Our target is the S100/CaBP-9k-type calcium binding subdomain domain-containing protein from Paragonimus.

Target sequence: MKELFHAYCEAANKGSKKATEKTIKKIFTDCKLYNDKLTVTVLEHALRKYNGNDVKEMDFEAFSKFIDTTLAEEYAKVGGINKPAAIKEIKDKIKNVSSSKCAGAPRCSSTSQPTAGGKAIVARPTRPIDKPKNTNAAKSTR

Starting minibinder: SSEFMREFAQLPPDARDWVIFFYMLLRELRRKKRAGASREDLEEVRAKLRSSIRIIRFNGAPRMARRLRRVLRAQ

Predicted complex (target, then binder):
């Protein structure tokens, strides 16, 4: 969870470990944390309660506390669930995205560069290992 | 005083809090309109306003929700 948060902070402002409201909304959008009850409207409402009208940057500690207190409270109210359950759902969703960050936010994790230089550019793949994988020949053990 | 103030004072606390937020969003809508924001940007705020109205209705304030829908339509 902390690693995901810091990656977004640094992507938004190099060297920063603090998130603006815009960065937090981007985390929620990109990680698909929103649902029928936890919407951008609910998040904005909660952020205004927590930070007031001023634009405030939040470090990871403030972000985690915001989730545990104000956001969970607001989500519980709109979702008709108790606050501990709201906290658990929000944290479980973030942990799930953090656990699959190579799938959720695979910026550098696609180290293998998905399509090195577009296929049109690669002069020739020179794949000497063609169909004669010899695997077929292995079948000739007769 | 006005019918609005009487209805507001009678709201459950959760509905009252969301009415306050509705008006913050309404202020945002008005600001964006004055700034010449795109139709898409305005619709994004209108969607949040409509969502707030739904939440107010489901939190025991259907008359206030109806009133705020009229307010939104006038925007």
């Amino acid at each position: 969870m902390k690693e995901l948060f810091h990656a977004y902070c640094e992507a938004a402002n190099k060297g920063s470990k603090k998130a603006t409201e815009k960065t937090i909304k981007k985390i929620f959008t990109d990680c698909k944390l929103y649902n029928d009850k936890l919407t951008v409207t609910v998040l904005e409402h909660a952020l205004r309660k927590y930070n007031g009208n001023d634009v405030k940057e939040m470090d990871f500690e403030a972000f985690s506390k915001f989730i545990d207190t104000t956001l969970a409270e607001e989500y519980a109210k709109v979702g008709g669930i108790n606050k501990p359950a709201a906290i658990k759902e929000i944290k479980d969703k973030i942990k799930n995205v953090s656990s699959s960050k190579c799938a959720g936010a695979p910026r550098c994790s696609s180290t293998s560069q998905p399509t090195a230089g577009g296929k049109a550019i690669v002069a020739r793949p020179t794949r000497p290992i063609d169909k004669p994988k010899n695997t077929n020949a292995a079948k000739s053990t007769r | 005083s006005s019918e609005f103030m009487r209805e507001f004072a009678q709201l459950p606390p959760d509905a009252r809090d969301w009415v306050i937020f509705f008006y913050m969003l309404l202020r945002e809508l008005r600001r964006k309109k004055r700034a010449g924001a795109s139709r898409e940007d305005l619709e994004e705020v209108r969607a949040k306003l409509r969502s707030s109205i739904r939440i107010i209705r489901f939190n025991g304030a259907p008359r206030m929700a109806r009133r705020l829908r009229r307010v939104l339509r006038a925007q």

Every structure and every verdict on binding here is a prediction, and none has been measured.

We begin with W18Y+F58R, using the starting binder as the reference. W18, on the binder's second helix, rests against the target's T41, V42 and H45, while F58, on the third, has no steady partner. The design ranks worse, and no reliable bound arrangement emerges. Tyrosine may cover less of that patch than tryptophan's double ring, though the new arginine could also be responsible.

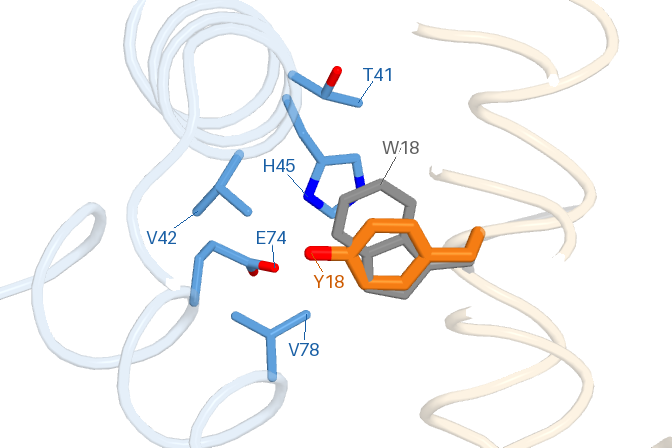
W18Y laid onto the reference pose near target T41, V42 and H45, with the old side chain gray, the new one orange and target residues blue. The close-ups each come from a single predicted structure, whose polar contacts are dashed; the description keeps to bonds found in a majority of the models.

Next comes D14E+F21Y, both on the second helix. D14 forms a salt bridge with target K77, and F21 lies against target E44 and H45. Predicted affinity is lower, and the binder's placement becomes uncertain. These changes look conservative, but a longer acid may misalign a salt bridge, and an added hydroxyl needs room and a partner.

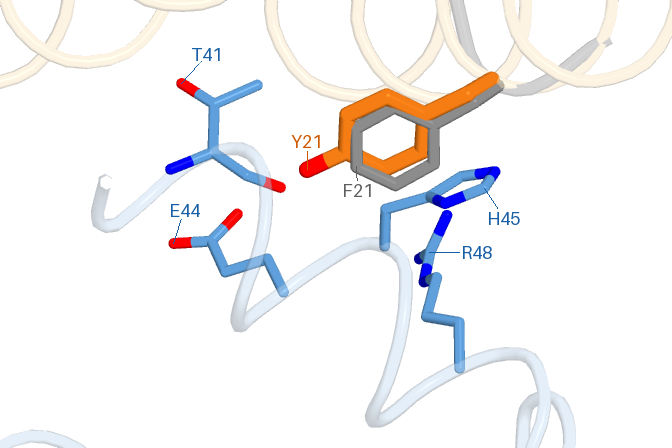
F21Y laid onto the reference pose near target E44, H45 and R48.

F21Y+A74S makes the same change to the ring facing target E44 and H45, now with one in the fourth helix, where A74 has no lasting target contact. This design is inferior by the score and has no dependable pose. Since F21Y is common to both pairs, suspicion falls on the hydroxyl, although it is never tested alone.

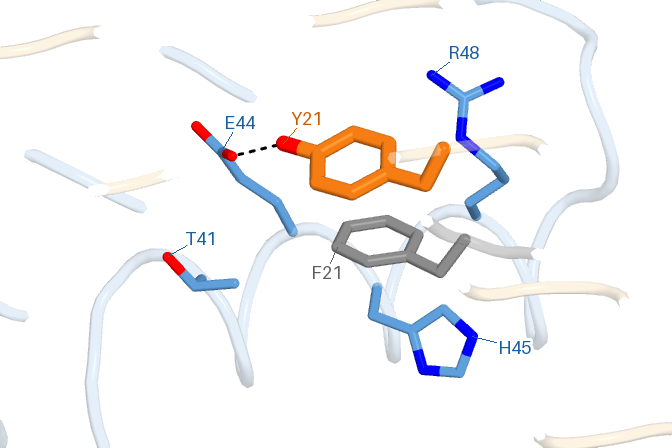
F21Y beside target E44, H45 and R48.

L25K replaces a second-helix leucine that only grazes target E44. The change is predicted to impair binding, and the complex is poorly defined. A nearby acid evidently does not guarantee that lysine will help. Perhaps leucine supports the binder's own helix packing, but the contacts leave this unexplained.

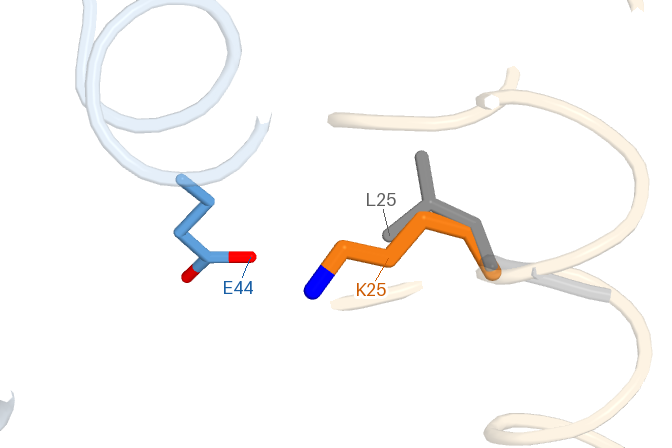
L25K laid onto the reference pose near target E44.

On the third helix, I55T changes a residue that just brushes target V78. It ranks lower, with no clear docking position. Threonine is smaller and more polar than isoleucine, so it plausibly offers less to the valine's nonpolar surface.

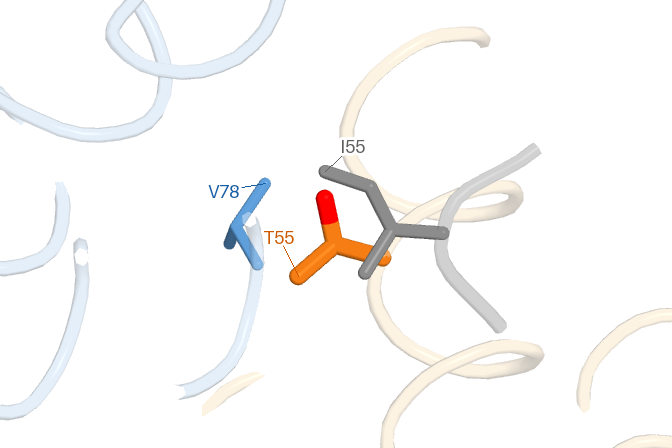
I55T beside target V78.

A turn away on that helix, S51I replaces a serine that sits against target T41. Predicted affinity drops, and the binder finds no convincing placement. Isoleucine is branched and cannot hydrogen-bond through its side chain, which may suit the hydroxyls of target T39 and T41 poorly.

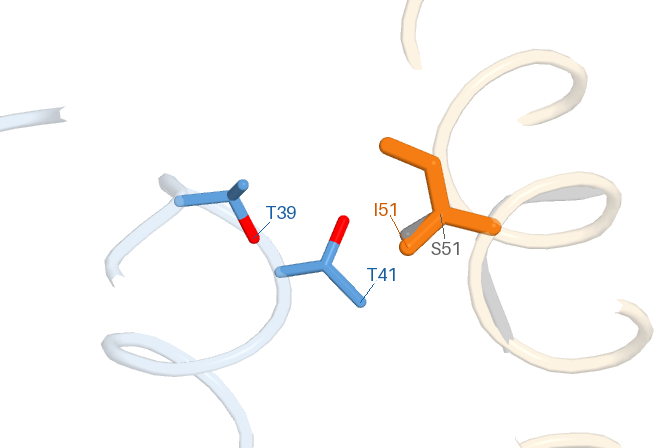
S51I laid onto the reference pose near target T39 and T41.

K33L+S51I combines that change opposite target T41 with one at K33, a second-helix residue with no regular target contact. The pair ranks worse, again without a trustworthy pose. S51I does this by itself, so we learn only that K33L does not rescue it.

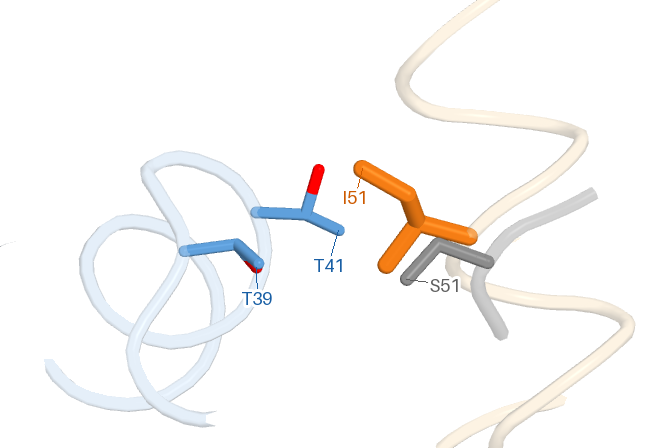
S51I beside target T39 and T41.

In D17L+F21H, the binder's D17 starts out in a salt bridge with target K49, and F21 against target E44 and H45. The design is predicted to impair binding, and its pose is unresolved. Leucine cannot pair with a lysine's charge, and histidine is smaller and more polar than phenylalanine. Either could be costly.

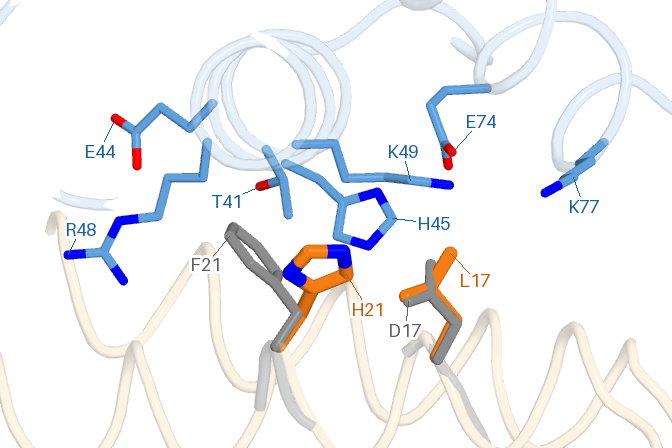
D17L+F21H laid onto the reference pose near target E44, H45 and K49.

Now take R31Y+S51R. R31, on the second helix, makes no consistent contact with the target, and S51 touches target T41. By the score this is inferior, and no firm pose appears. Arginine's bulk or positive charge may be unwelcome by the threonines, but we cannot separate that from R31Y.

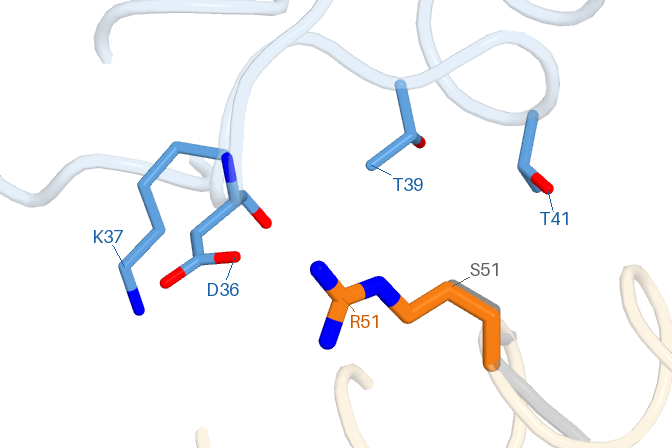
S51R laid onto the reference pose near target K37, T39 and T41.

M24Y changes a second-helix methionine that leans on target R48. Predicted affinity is about the same. The pose shifts, and tyrosine both lies against R48 and hydrogen-bonds to it. An extra hydrogen bond need not be a net gain, perhaps because both partners give up water to form it. The starting binder remains the reference.

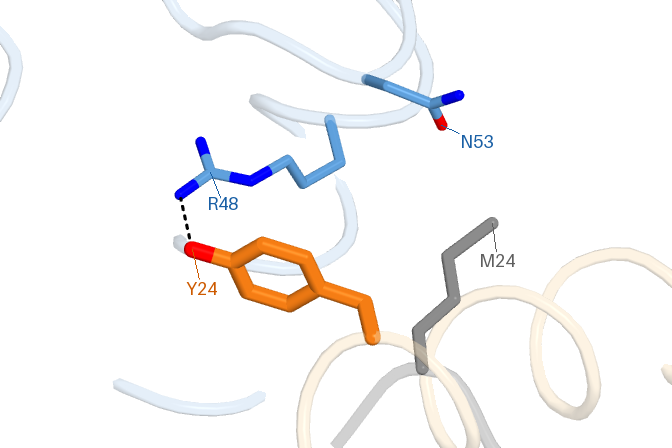
M24Y beside target R48 and N53.

W18S+I55W removes the tryptophan covering target T41, V42 and H45, and puts one where I55 skims target V78. It ranks lower, and the binder has no well-defined place on the target. Losing the broad ring at 18 is a likely cause, so this says little about large rings at 55.

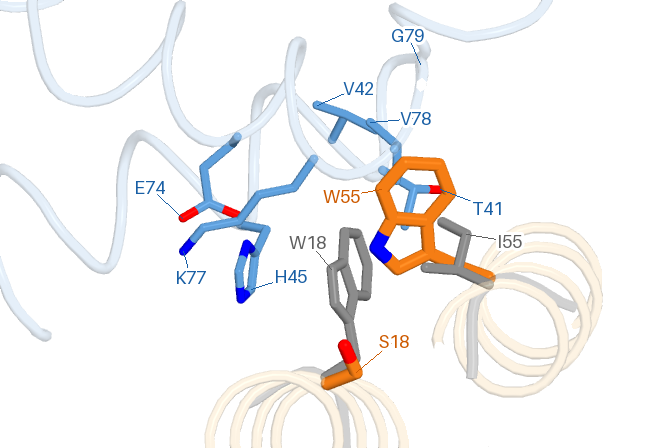
W18S+I55W laid onto the reference pose near target T41, V42, H45 and V78.

With S51E we return to the serine against target T41. Predicted affinity is far higher. The pose shifts, and glutamate nestles against target T39 and T41, hydrogen-bonding to both. Its carboxylate probably supplies acceptors at a distance serine cannot reach, something neither isoleucine nor arginine offers. This design becomes the reference.

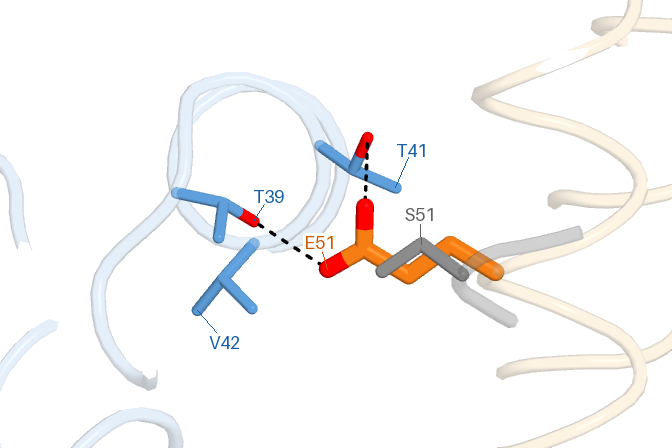
S51E beside target T39, T41 and V42.

K48H changes a third-helix lysine that touches target T41 and forms a salt bridge with target E44, while sitting near the like charge of target K25. The design ranks far worse. Histidine contacts target V40, T41 and E44 and hydrogen-bonds to T41, but the salt bridge is gone, and binder D17 now lies near the like-charged target E74. The lost charge pair seems to matter more than any relief from K25.

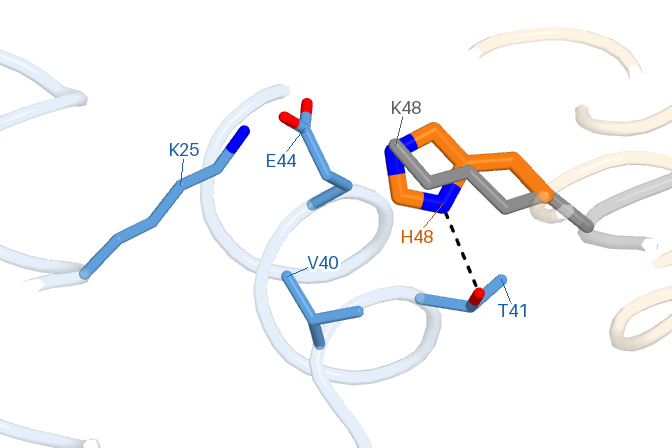
K48H beside target K25, V40, T41 and E44.

E51K reverses the charge of the residue hydrogen-bonded to target T39 and T41. It is predicted to impair binding greatly, and no credible pose remains. Lysine has the length, but its tip only donates hydrogen bonds. That fits the idea that this site wants an acceptor, and perhaps a negative charge.

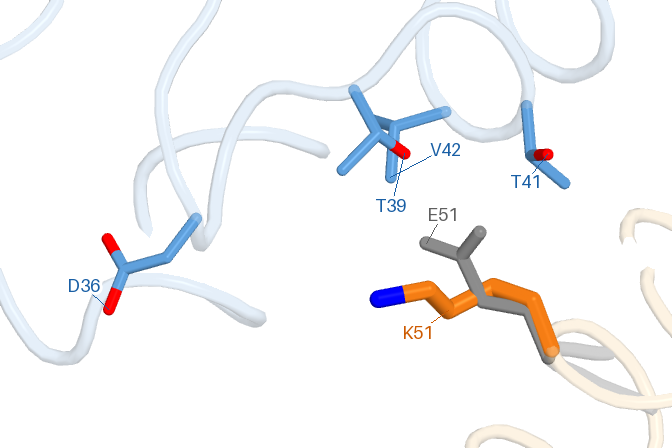
E51K beside target D36, T39 and T41.

K48S puts a small polar residue in place of the lysine that touches target T41 and pairs with target E44. Predicted affinity is lower. Serine hydrogen-bonds to E44, but the pose shifts, and binder E51 loses its hydrogen bonds to target T39 and T41. As with histidine, a hydrogen bond appears not to replace the salt bridge, which may also help hold the third helix in position.

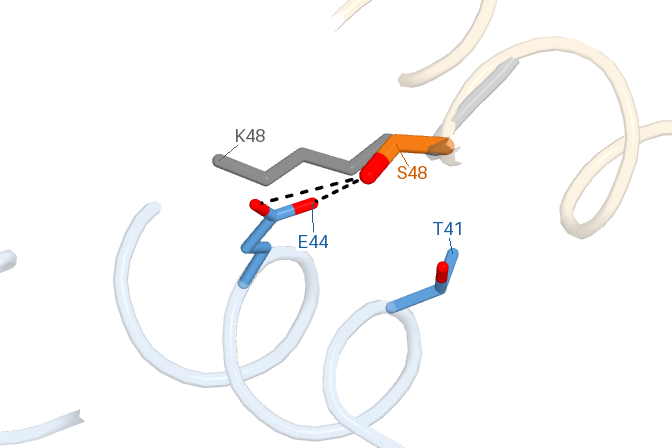
K48S near target T41 and E44, with the old binder laid onto the new pose.

Consider F21L+M24S. In the current reference, F21 lies against target E44, H45 and R48, and M24 against target R48 and N53. The design is far inferior by the score and cannot be placed reliably. Both side chains shrink, probably stripping away packing along the target's helix, though their individual shares are unknown.

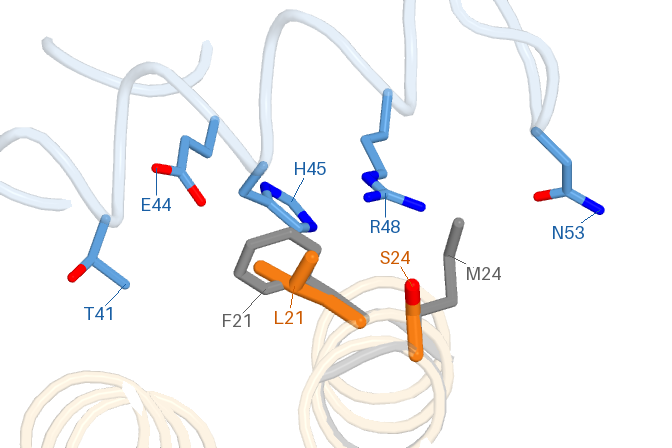
F21L+M24S laid onto the reference pose near target E44, H45, R48 and N53.

In K32D+I55Y, K32 on the second helix has no stable target partner, and I55 now only lightly meets target V42. The pair is predicted to improve binding. The pose shifts and tyrosine settles against target V42 and V78, while D32 stays out of steady contact. A ring reaching the valines is the likelier explanation, although K32D could contribute through overall charge. Both changes pass into the new reference.

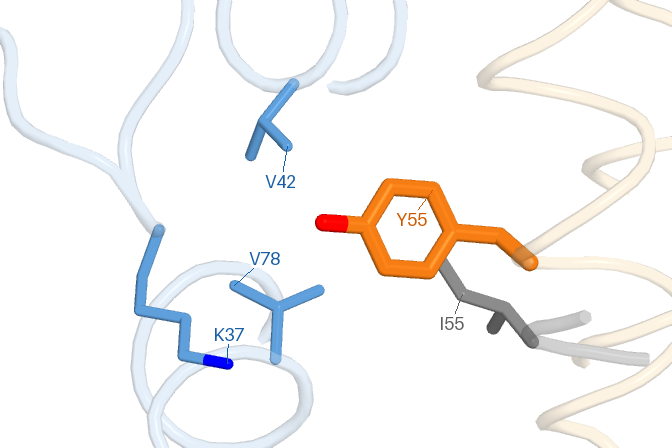
I55Y beside target K37, V42 and V78.

E44Q concerns the binder's own E44, on the third helix, which has no persistent contact with the target. The ranking is essentially unchanged. Glutamine finds no steady partner either, so the charge here seems to matter little, and the reference keeps its glutamate.

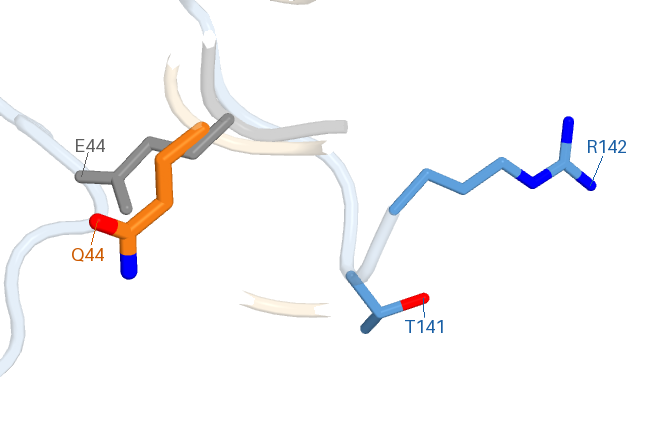
Binder change E44Q, drawn with target T141 and R142.

E28R+F58L alters E28, on the second helix and without a regular target contact, and F58, which just reaches target K77. This design ranks higher. R28 forms a salt bridge with target E44, despite lying near the like-charged target R48. L58 makes no steady contact, and Y55 leaves target V42 while staying on V78. The new charge pair plausibly explains the gain, but neither change is tested alone. Both are kept.

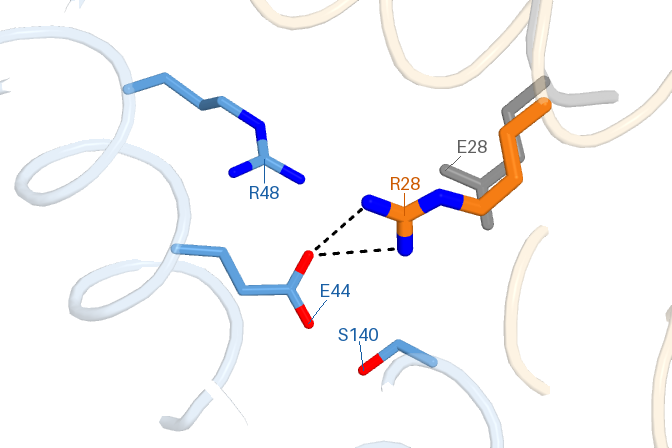
E28R beside target E44 and R48.

That design is the best overall. It carries E28R+K32D+S51E+I55Y+F58L, ranks far better than the start, and has a confidently predicted interface.

Final sequence: SSEFMREFAQLPPDARDWVIFFYMLLRRLRRDKRAGASREDLEEVRAKLRESIRYIRLNGAPRMARRLRRVLRAQ

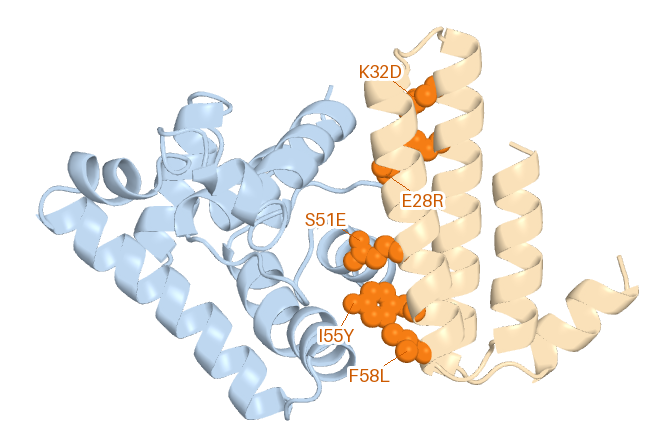
The whole final complex, with the target pale blue, the binder pale orange and side chains that differ from the start as orange spheres.

So what does this target want? The predictions favor a binder whose second and third helices surround the target's stretch from T39 to K49. The clearest preferences are on the third helix: glutamate at 51, to hydrogen-bond with target T39 and T41, and lysine at 48, to pair with target E44. Arginine at 28 reaching that same acid, and tyrosine at 55 against target V78, are also favored, though each arrives with a second change.

On the second helix, the predictions favor keeping W18 and F21 as broad rings over the target surface around H45, with a sizeable side chain at 24, methionine or tyrosine, against target R48. D14 and D17 supply acids for target K77 and K49. The evidence for keeping W18, F21, D14 and D17 comes from paired changes, so it is less certain.

The predictions disfavor isoleucine or a positive residue at 51, trading the salt bridge at 48 for a hydrogen bond, lysine at 25, threonine at 55, and designs that shrink the rings at 18 and 21 or make them more polar.